# Designing a nanobody against a PadR family regulator

Target, a PadR family transcriptional regulator from Actinomycetes: MEPGVTGKTDAGKAESQLRKGVLEYCVLALLRDGPRYGVELLGVLGAVRVMATSQGTIYPLLARLRRDGLVDTSWQESPSGPPRRYYALTASGRTALEEFITIWPYFRDAVDSFIADTPGDSA

Starting nanobody, the binder: EVKLVESGGGLVQPGGSLRLSCAASGSTFPPLIMGWYRQTPGKQRDLVADIYSSGYIDYGDSVKGRFTISRDNTKNTVYLQMNSLKPEDTAVYYCYGEYSNGDAYWGQGTQVTVSS

Backbone model:
């Protein structure tokens, strides 16, 4: 494997673990304004490099969110083809998203504080 | 053209077993998700089980522990083994397949009736 040409390792282990920790809430946020189908969610996430994910990740996540009651599914006709499965935020899903939005700035600031450069002394 | 063909439905007594199968054809790619929904008259289709090409499985709460879903990716076929059947399991069971482009297809349905 040549280092300069491998797309499969560009995410890195740390980046992948960080994405795993927040992906659920990014998906809930994307559903805040209306239903979306799985390919659409992949597309929006893929436009942000650090949030890009695969079908093998997002579809099991959506199934878990449905099982946990955070999203509902429906089958809607497509204008140009067969019906598609749409995901929509439930009341419980909205509550979970709002809780995450409240907590996230404190978590973010804490992490930033721990990894900030220490002037003159790294003990 | 994608087609899904179910088989294996029928009449069975409470406590009995049935095995459903569903074969997908008409695409050069296997479905990303295959699964089963069921519907009683006047109600929406309810999830029975989904199985993903990755092997991930999601069961509806009312069937967990009694039903087992499996798939054969070389035949694009999904199976549903239904054990310990109850009258409440009586419904039309629909196979579905969802492909990587987001398109989903349904079979015609197969009746399962659990009655003494």
């Amino acid at each position: 494997m040549e280092p300069g040409v491998t797309g499969k390792t560009d995410a890195g282990k740390a980046e992948s673990q960080l994405r795993k920790g927040v992906l659920e809430y990014c998906v809930l946020a994307l559903l805040r304004d209306g239903p979306r189908y799985g390919v659409e969610l992949l597309g929006v996430l893929g436009a942000v490099r650090v949030m890009a994910t695969s079908q093998g990740t997002i579809y099991p996540l959506l199934a878990r969110l449905r099982r946990d009651g955070l999203v509902d599914t429906s089958w809607q006709e497509s204008p140009s083809g067969p019906p598609r499965r749409y995901y929509a935020l439930t009341a419980s899903g909205r509550t979970a998203l709002e809780e995450f939005i409240t907590i996230w700035p404190y978590f973010r600031d804490a992490v930033d504080s721990f990894i900030a450069d220490t002037p003159g002394d790294s003990a | 053209e994608v087609k899904l063909v179910e088989s294996g439905g029928g009449l069975v007594q409470p406590g009995g077993s049935l095995r459903l199968s569903c074969a997908a054809s008409g695409s050069t790619f296997p479905p990303l998700i295959m699964g089963w929904y069921r519907q009683t008259p006047g109600k929406q289709r309810d999830l029975v089980a989904d199985i993903y090409s990755s092997g991930y499985i999601d069961y509806g709460d009312s069937v967990k522990g009694r039903f087992t879903i499996s798939r054969d990716n070389t035949k694009n076929t999904v199976y549903l083994q239904m054990n310990s059947l109850k009258p409440e399991d009586t419904a039309v069971y629909y196979c579905y397949g969802e492909y990587s482009n987001g398109d989903a297809y349904w079979g015609q349905g197969t009746q399962v009736t659990v009655s003494s």

The target's site combines a helical face, including Q55, Y59, P60, A63, R66 and R67, with strands carrying W75, R84 and R85 and a loop holding P82 and P83. The binder's CDR1 and CDR2 loops meet the helical face, while its CDR3 and framework lie along the strands and loop. Numbering runs sequentially along each chain rather than following an antibody scheme.

All structures and outcomes here are computed, and none has been checked by experiment. Each design is made from, and compared with, the baseline, meaning the best design so far. Edits always name binder residues.

## CDR2 and CDR3

What happens with Y56F in CDR2 plus N101L in CDR3?

Prediction: A large loss. In the baseline, binder Y56 rests on target P60 and A63 and hydrogen-bonds to R67, while binder N101 bonds through its backbone to target R84. Both edits remove polar side-chain groups, but the variant has no reliable pose to show which matters.

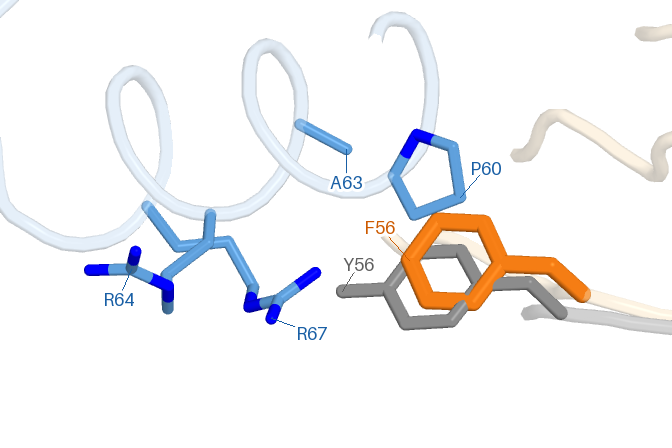
Y56F beside target P60, A63 and R67, with the old side chain gray, the new one orange and target residues blue. Throughout, dashed lines are the polar contacts of just the one model drawn; only those that persist from model to model count as bonds in the text.

How does CDR3 take S100T + D103T?

Prediction: Affinity is much lower. Binder S100 starts with a backbone hydrogen bond to target Q55, and binder D103 touches target P82 and forms a salt bridge with R84. The new pose is uncertain, though neutral threonine cannot supply that charge pairing.

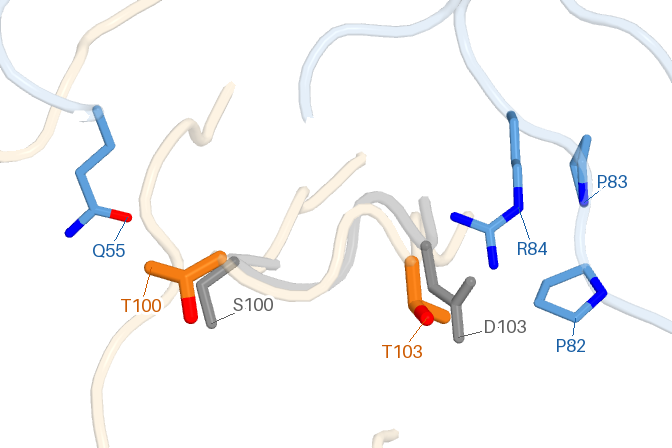
S100T + D103T near target Q55, P82 and R84.

What if Y52D in CDR2 accompanies D103N?

Prediction: The effect is negative. Aspartate removes the ring that binder Y52 lays against target Y59, and asparagine keeps the shape of D103 without the charge that attracts target R84. Either could matter, and no dependable pose emerges.

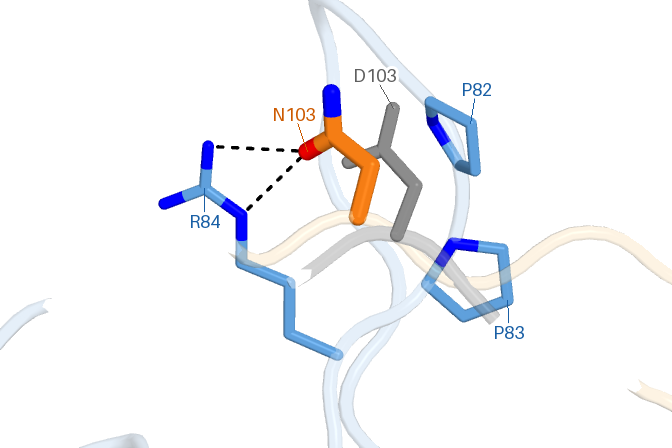
D103N with target P82, P83 and R84.

## The loops along the helical face

What comes of L32N in CDR1 plus Y59P in CDR2?

Prediction: A gain, and L32N + Y59P becomes the baseline. Binder L32 lies against target Q55 and Y59; N32 instead hydrogen-bonds to Q55, a plausible match of two amides. Binder position 59 only grazes target R66 either way, and binder Y37 adds a hydrogen bond to target W75. This comparison cannot divide the credit.

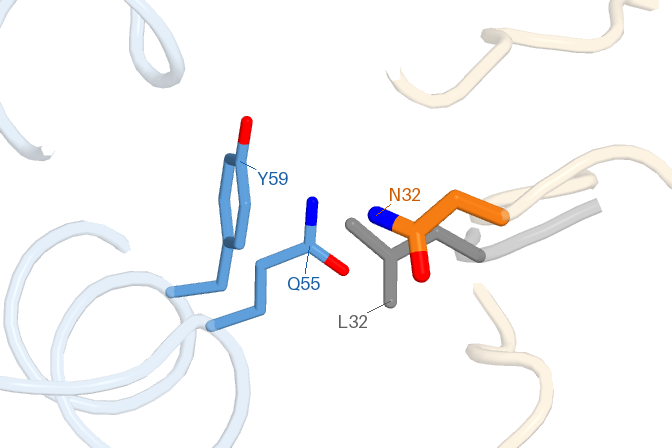
L32N with target Q55 and Y59.

How does F29S in CDR1 fare alongside D58S in CDR2?

Prediction: Affinity falls sharply, and the pose becomes unreliable. Binder F29 has no lasting target contact, whereas binder D58 sits on target A63 and forms salt bridges with R66 and R67. Losing that charge is the more obvious suspect.

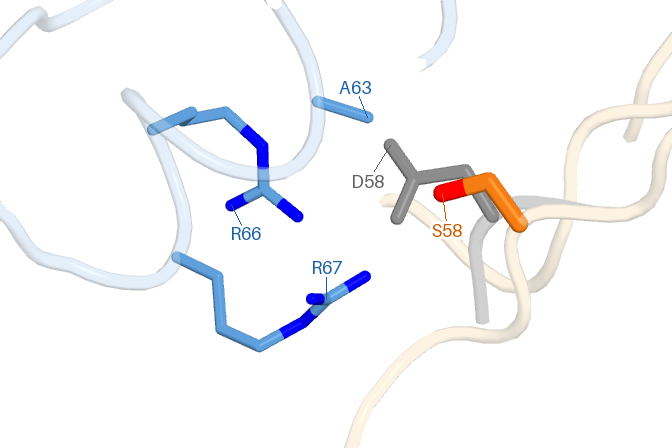
D58S beside target A63, R66 and R67.

Does D58V + Y96K, which reaches into CDR3, help or hurt?

Prediction: It brings a large loss, with no trustworthy pose. Valine cannot pair with target R66 and R67. Binder Y96 normally lies against target W75 and R85 and hydrogen-bonds to the latter, so lysine there may introduce repulsion between positive charges.

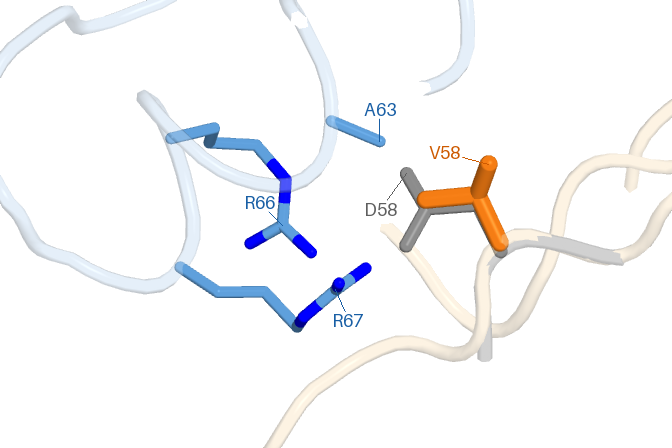
D58V laid onto the baseline pose, with target A63, R66 and R67.

What does S54T + Y56F do within CDR2?

Prediction: Affinity is higher, and both edits join the baseline. Binder T54 brushes target G56, where serine made no steady contact. Binder Y56 by now rests only on target P60, while F56 covers A63 too, suggesting that a nonpolar ring suits this patch. The gain comes even though binder E98 loses its salt bridge to target R85. Since Y56F is tolerated here, N101L looks the likelier cause of the first design's loss, although the backgrounds differ.

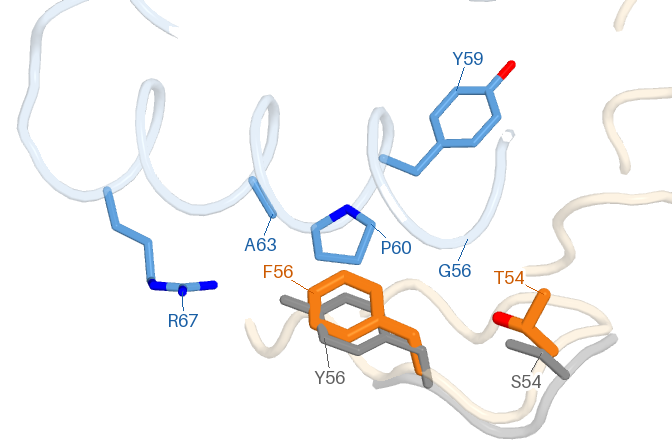
S54T + Y56F near target G56, P60 and A63.

## Across the helix and strands

What follows from I33F in CDR1 plus A104S in CDR3?

Prediction: A strongly negative effect. Binder F33 keeps isoleucine's contact with target Y59 and also reaches R85. Binder S104 still bonds to the backbone of target P83, but gives up alanine's packing on W75.

Elsewhere, binder N32, Y52 and S53 gain contacts with target Y59, R85 and Q55 respectively, while binder N101 loses its bond to target R84. Added contacts need not mean a better fit: the bulkier ring or the lost W75 packing may outweigh them.

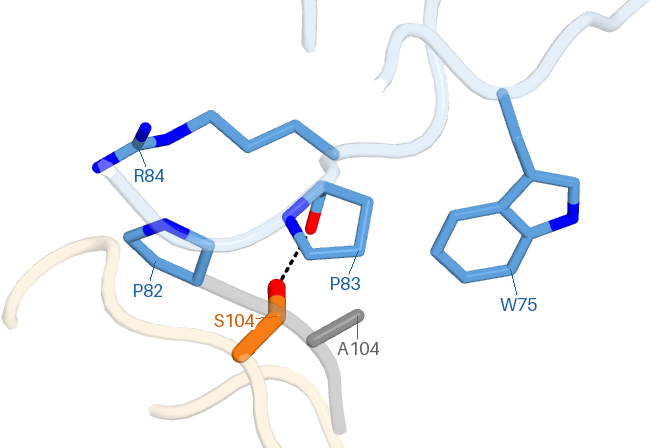
A104S with target W75, P82 and P83.

How do the CDR2 neighbors respond to D58T + P59Q?

Prediction: Affinity is far lower. Threonine offers target R66 and R67 a hydroxyl in place of a negative charge, probably a poor substitute. Binder P59 only skims target R66, and without a settled pose glutamine's role is unknown.

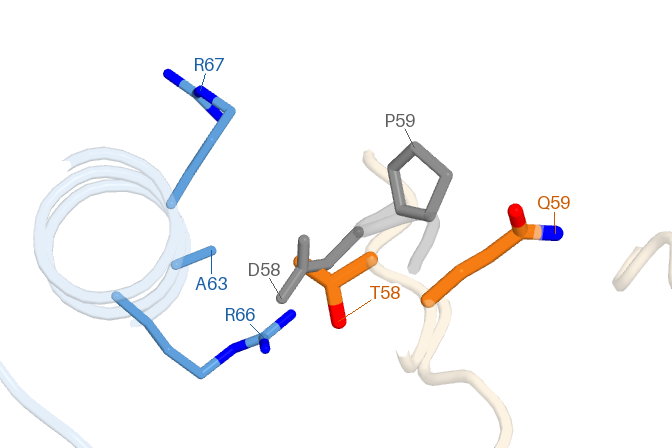
D58T + P59Q near target A63, R66 and R67.

What about D50R in CDR2 with Y96F?

Prediction: The loss is large, and no convincing pose forms. Both positions face target R85. Arginine turns binder D50's salt bridge into a likely repulsion, while phenylalanine keeps a ring for target W75 but lacks the hydroxyl that Y96 can offer R85.

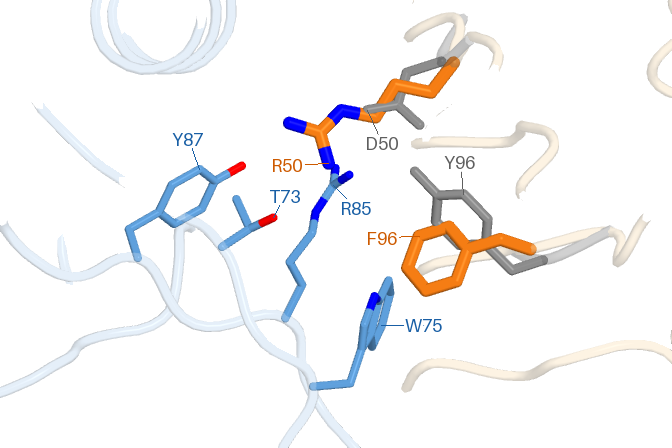
D50R + Y96F laid onto the baseline pose, with target W75 and R85.

Where does Y52N + D58Y lead?

Prediction: To much lower affinity. One edit takes the binder's ring away from target Y59, and the other puts a bulky, neutral ring where an acid meets target R66 and R67. Both are plausible causes, but the pose is too uncertain to judge.

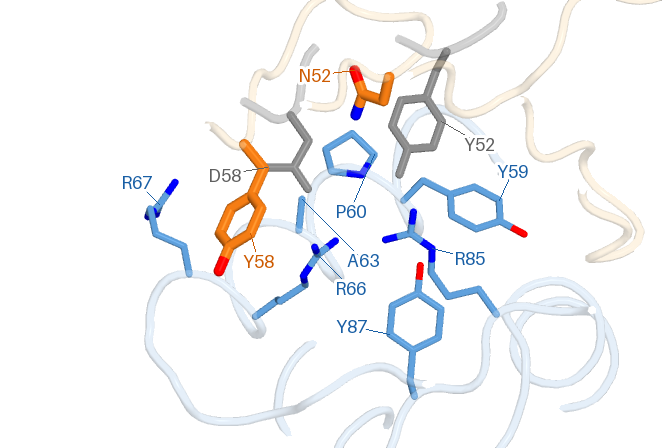
Y52N + D58Y near target Y59, R66 and R67.

What is the effect of two leucines, T54L + A104L?

Prediction: It is strongly negative. Binder position 54 still just brushes target G56. Binder L104 keeps the backbone bond to target P83 but loses alanine's contact with W75. Binder Y37 also loses its hydrogen bond to that tryptophan and Y96 its packing there, although E98 regains target R85. Leucine may be too large for the space beside W75.

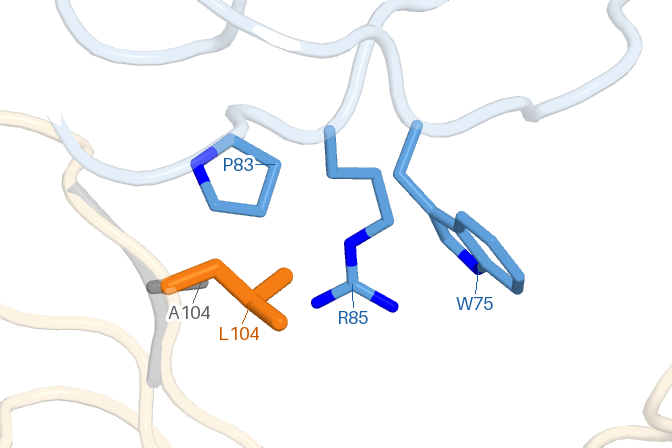
A104L with target W75, P83 and R85.

## CDR1 and CDR3

What does F29S do alone?

Prediction: Affinity is lower. Neither side chain touches the target steadily, so the contacts do not explain this. The phenylalanine may help hold the binder's CDR1 in shape.

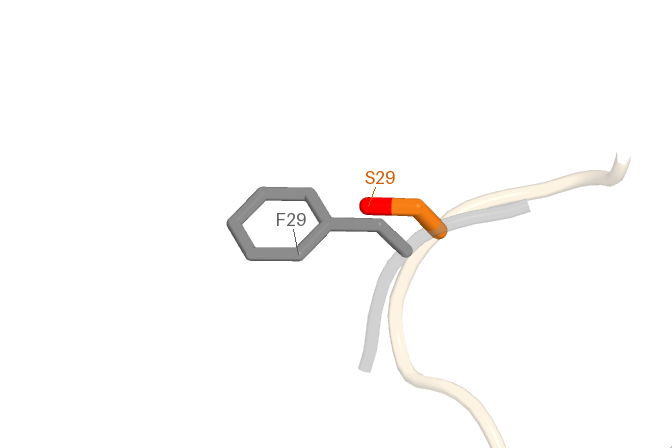
F29S, with no target residue close enough to be drawn.

How does D50L fare with G102F in CDR3?

Prediction: A large loss, leaving no reliable pose. Leucine removes the charge that pairs with target R85. Binder G102 lightly touches target Y37, V39, P83 and R84, so a ring may crowd a spot that glycine fits.

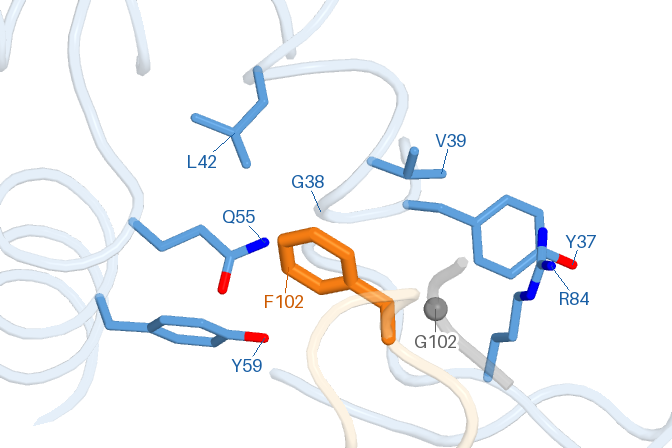
G102F near target Y37, V39 and R84.

## CDR2 and the surface it faces

What happens with D58S by itself?

Prediction: Affinity drops steeply. Binder S58 only grazes target A63 and R66, and the salt bridges to R66 and R67 are gone. Binder E98 pairs with target R85 again, without making up the difference. This isolates position 58 and suggests that its charge matters, in keeping with every other replacement there.

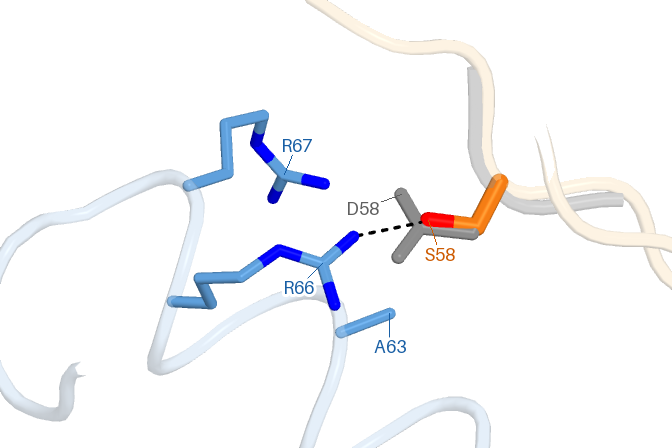
D58S with target A63, R66 and R67.

And Y52E alone?

Prediction: The effect is strongly negative, with no dependable pose. Glutamate might seem suited to an arginine-rich site, but binder Y52 packs against target Y59. As with aspartate and asparagine here, the missing aromatic surface is a likely cause.

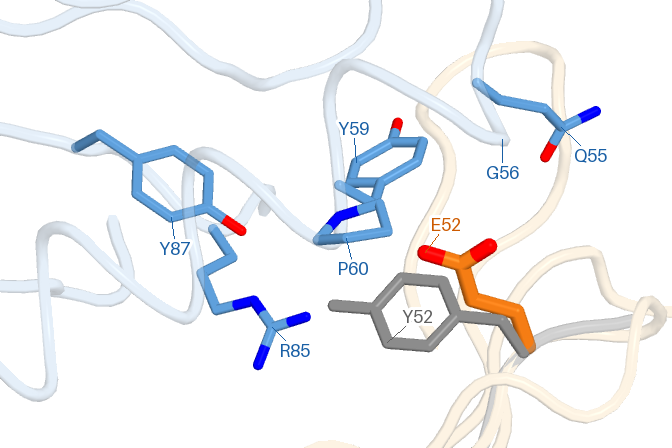
Y52E laid onto the baseline pose, with target Y59, P60 and R85.

What results from D50S + D58R?

Prediction: Far lower affinity and an unresolved pose. Serine withdraws the acid facing target R85, and arginine brings a like charge toward target R66 and R67. Together they probably undo charge pairing on both the strand and the helix.

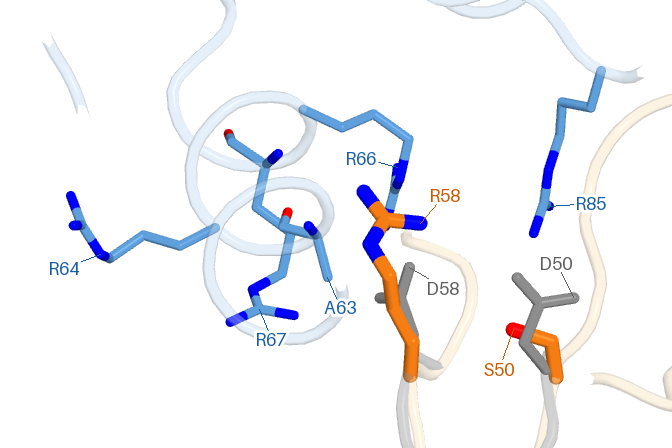
D50S + D58R laid onto the baseline pose, with target R66, R67 and R85.

What if a hydroxyl moves between rings, through Y52F + F56Y?

Prediction: A loss. Binder F52 keeps target Y59 and adds P60, while binder Y56 keeps P60 but lets go of A63. Binder E98 and S100 recover their bonds to target R85 and Q55. The reduced coverage at position 56 fits the earlier preference for phenylalanine, though neither edit is isolated.

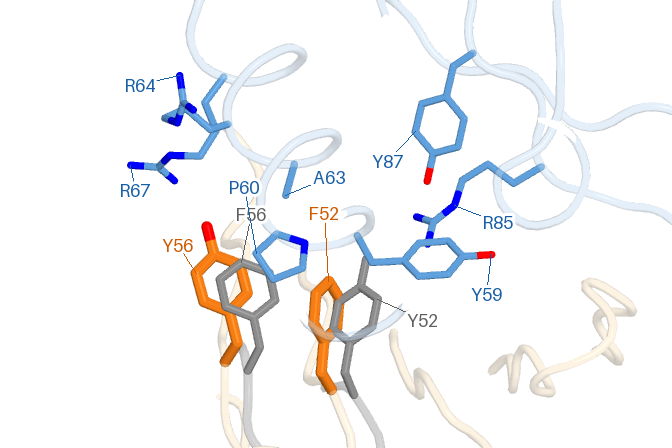
Y52F + F56Y near target Y59, P60 and A63.

What does P59Y, a return to the starting residue, do?

Prediction: The effect is positive, and P59Y joins the baseline. Where proline merely skims target R66, binder Y59 hydrogen-bonds to it through the backbone, and binder Y52 gains a hydrogen bond to target R85. Releasing proline's constraint may let CDR2 settle better. This also suggests that L32N drove the earlier paired gain.

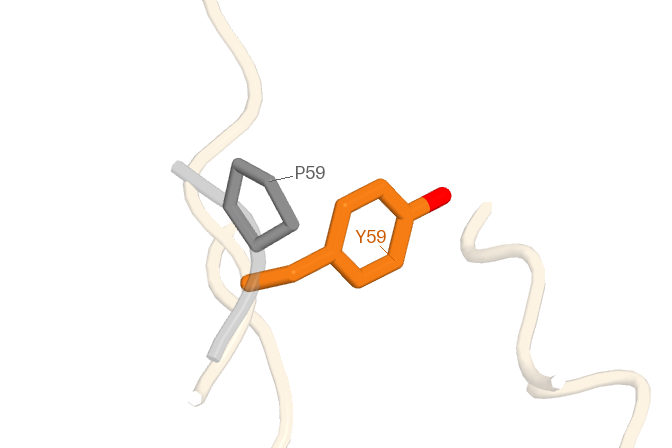
P59Y, with no target residue close enough to be drawn.

## What this target wants

The best design overall carries L32N + S54T + Y56F. Its predicted affinity is far higher than that of the start, and its interface is modelled with moderate confidence.

Final sequence: EVKLVESGGGLVQPGGSLRLSCAASGSTFPPNIMGWYRQTPGKQRDLVADIYSTGFIDYGDSVKGRFTISRDNTKNTVYLQMNSLKPEDTAVYYCYGEYSNGDAYWGQGTQVTVSS

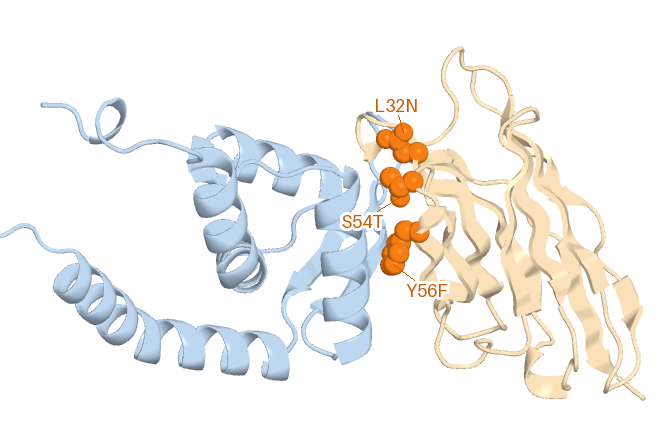
The whole final complex, with the target pale blue, the binder pale orange and side chains that differ from the start as orange spheres.

The predictions favor acids facing the target's arginines: binder D58 at R66, D50 at R85 and D103 at R84. The evidence is clearest for D58, since the others change only in pairs.

On the helical face, they favor an aromatic binder Y52 against target Y59, a nonpolar F56 over target P60 and A63, and a polar N32 at target Q55, with T54 at the edge. Around target W75, they favor keeping the binder's rings Y37, Y96 and W106 and its small, nonpolar A104.

They argue against neutralizing or reversing the acids, replacing Y52 with a non-aromatic polar residue and, less certainly, adding bulk at binder positions 33, 102 or 104. They also favor tyrosine over proline at binder position 59, and keeping binder F29 even though it makes no steady contact with the target.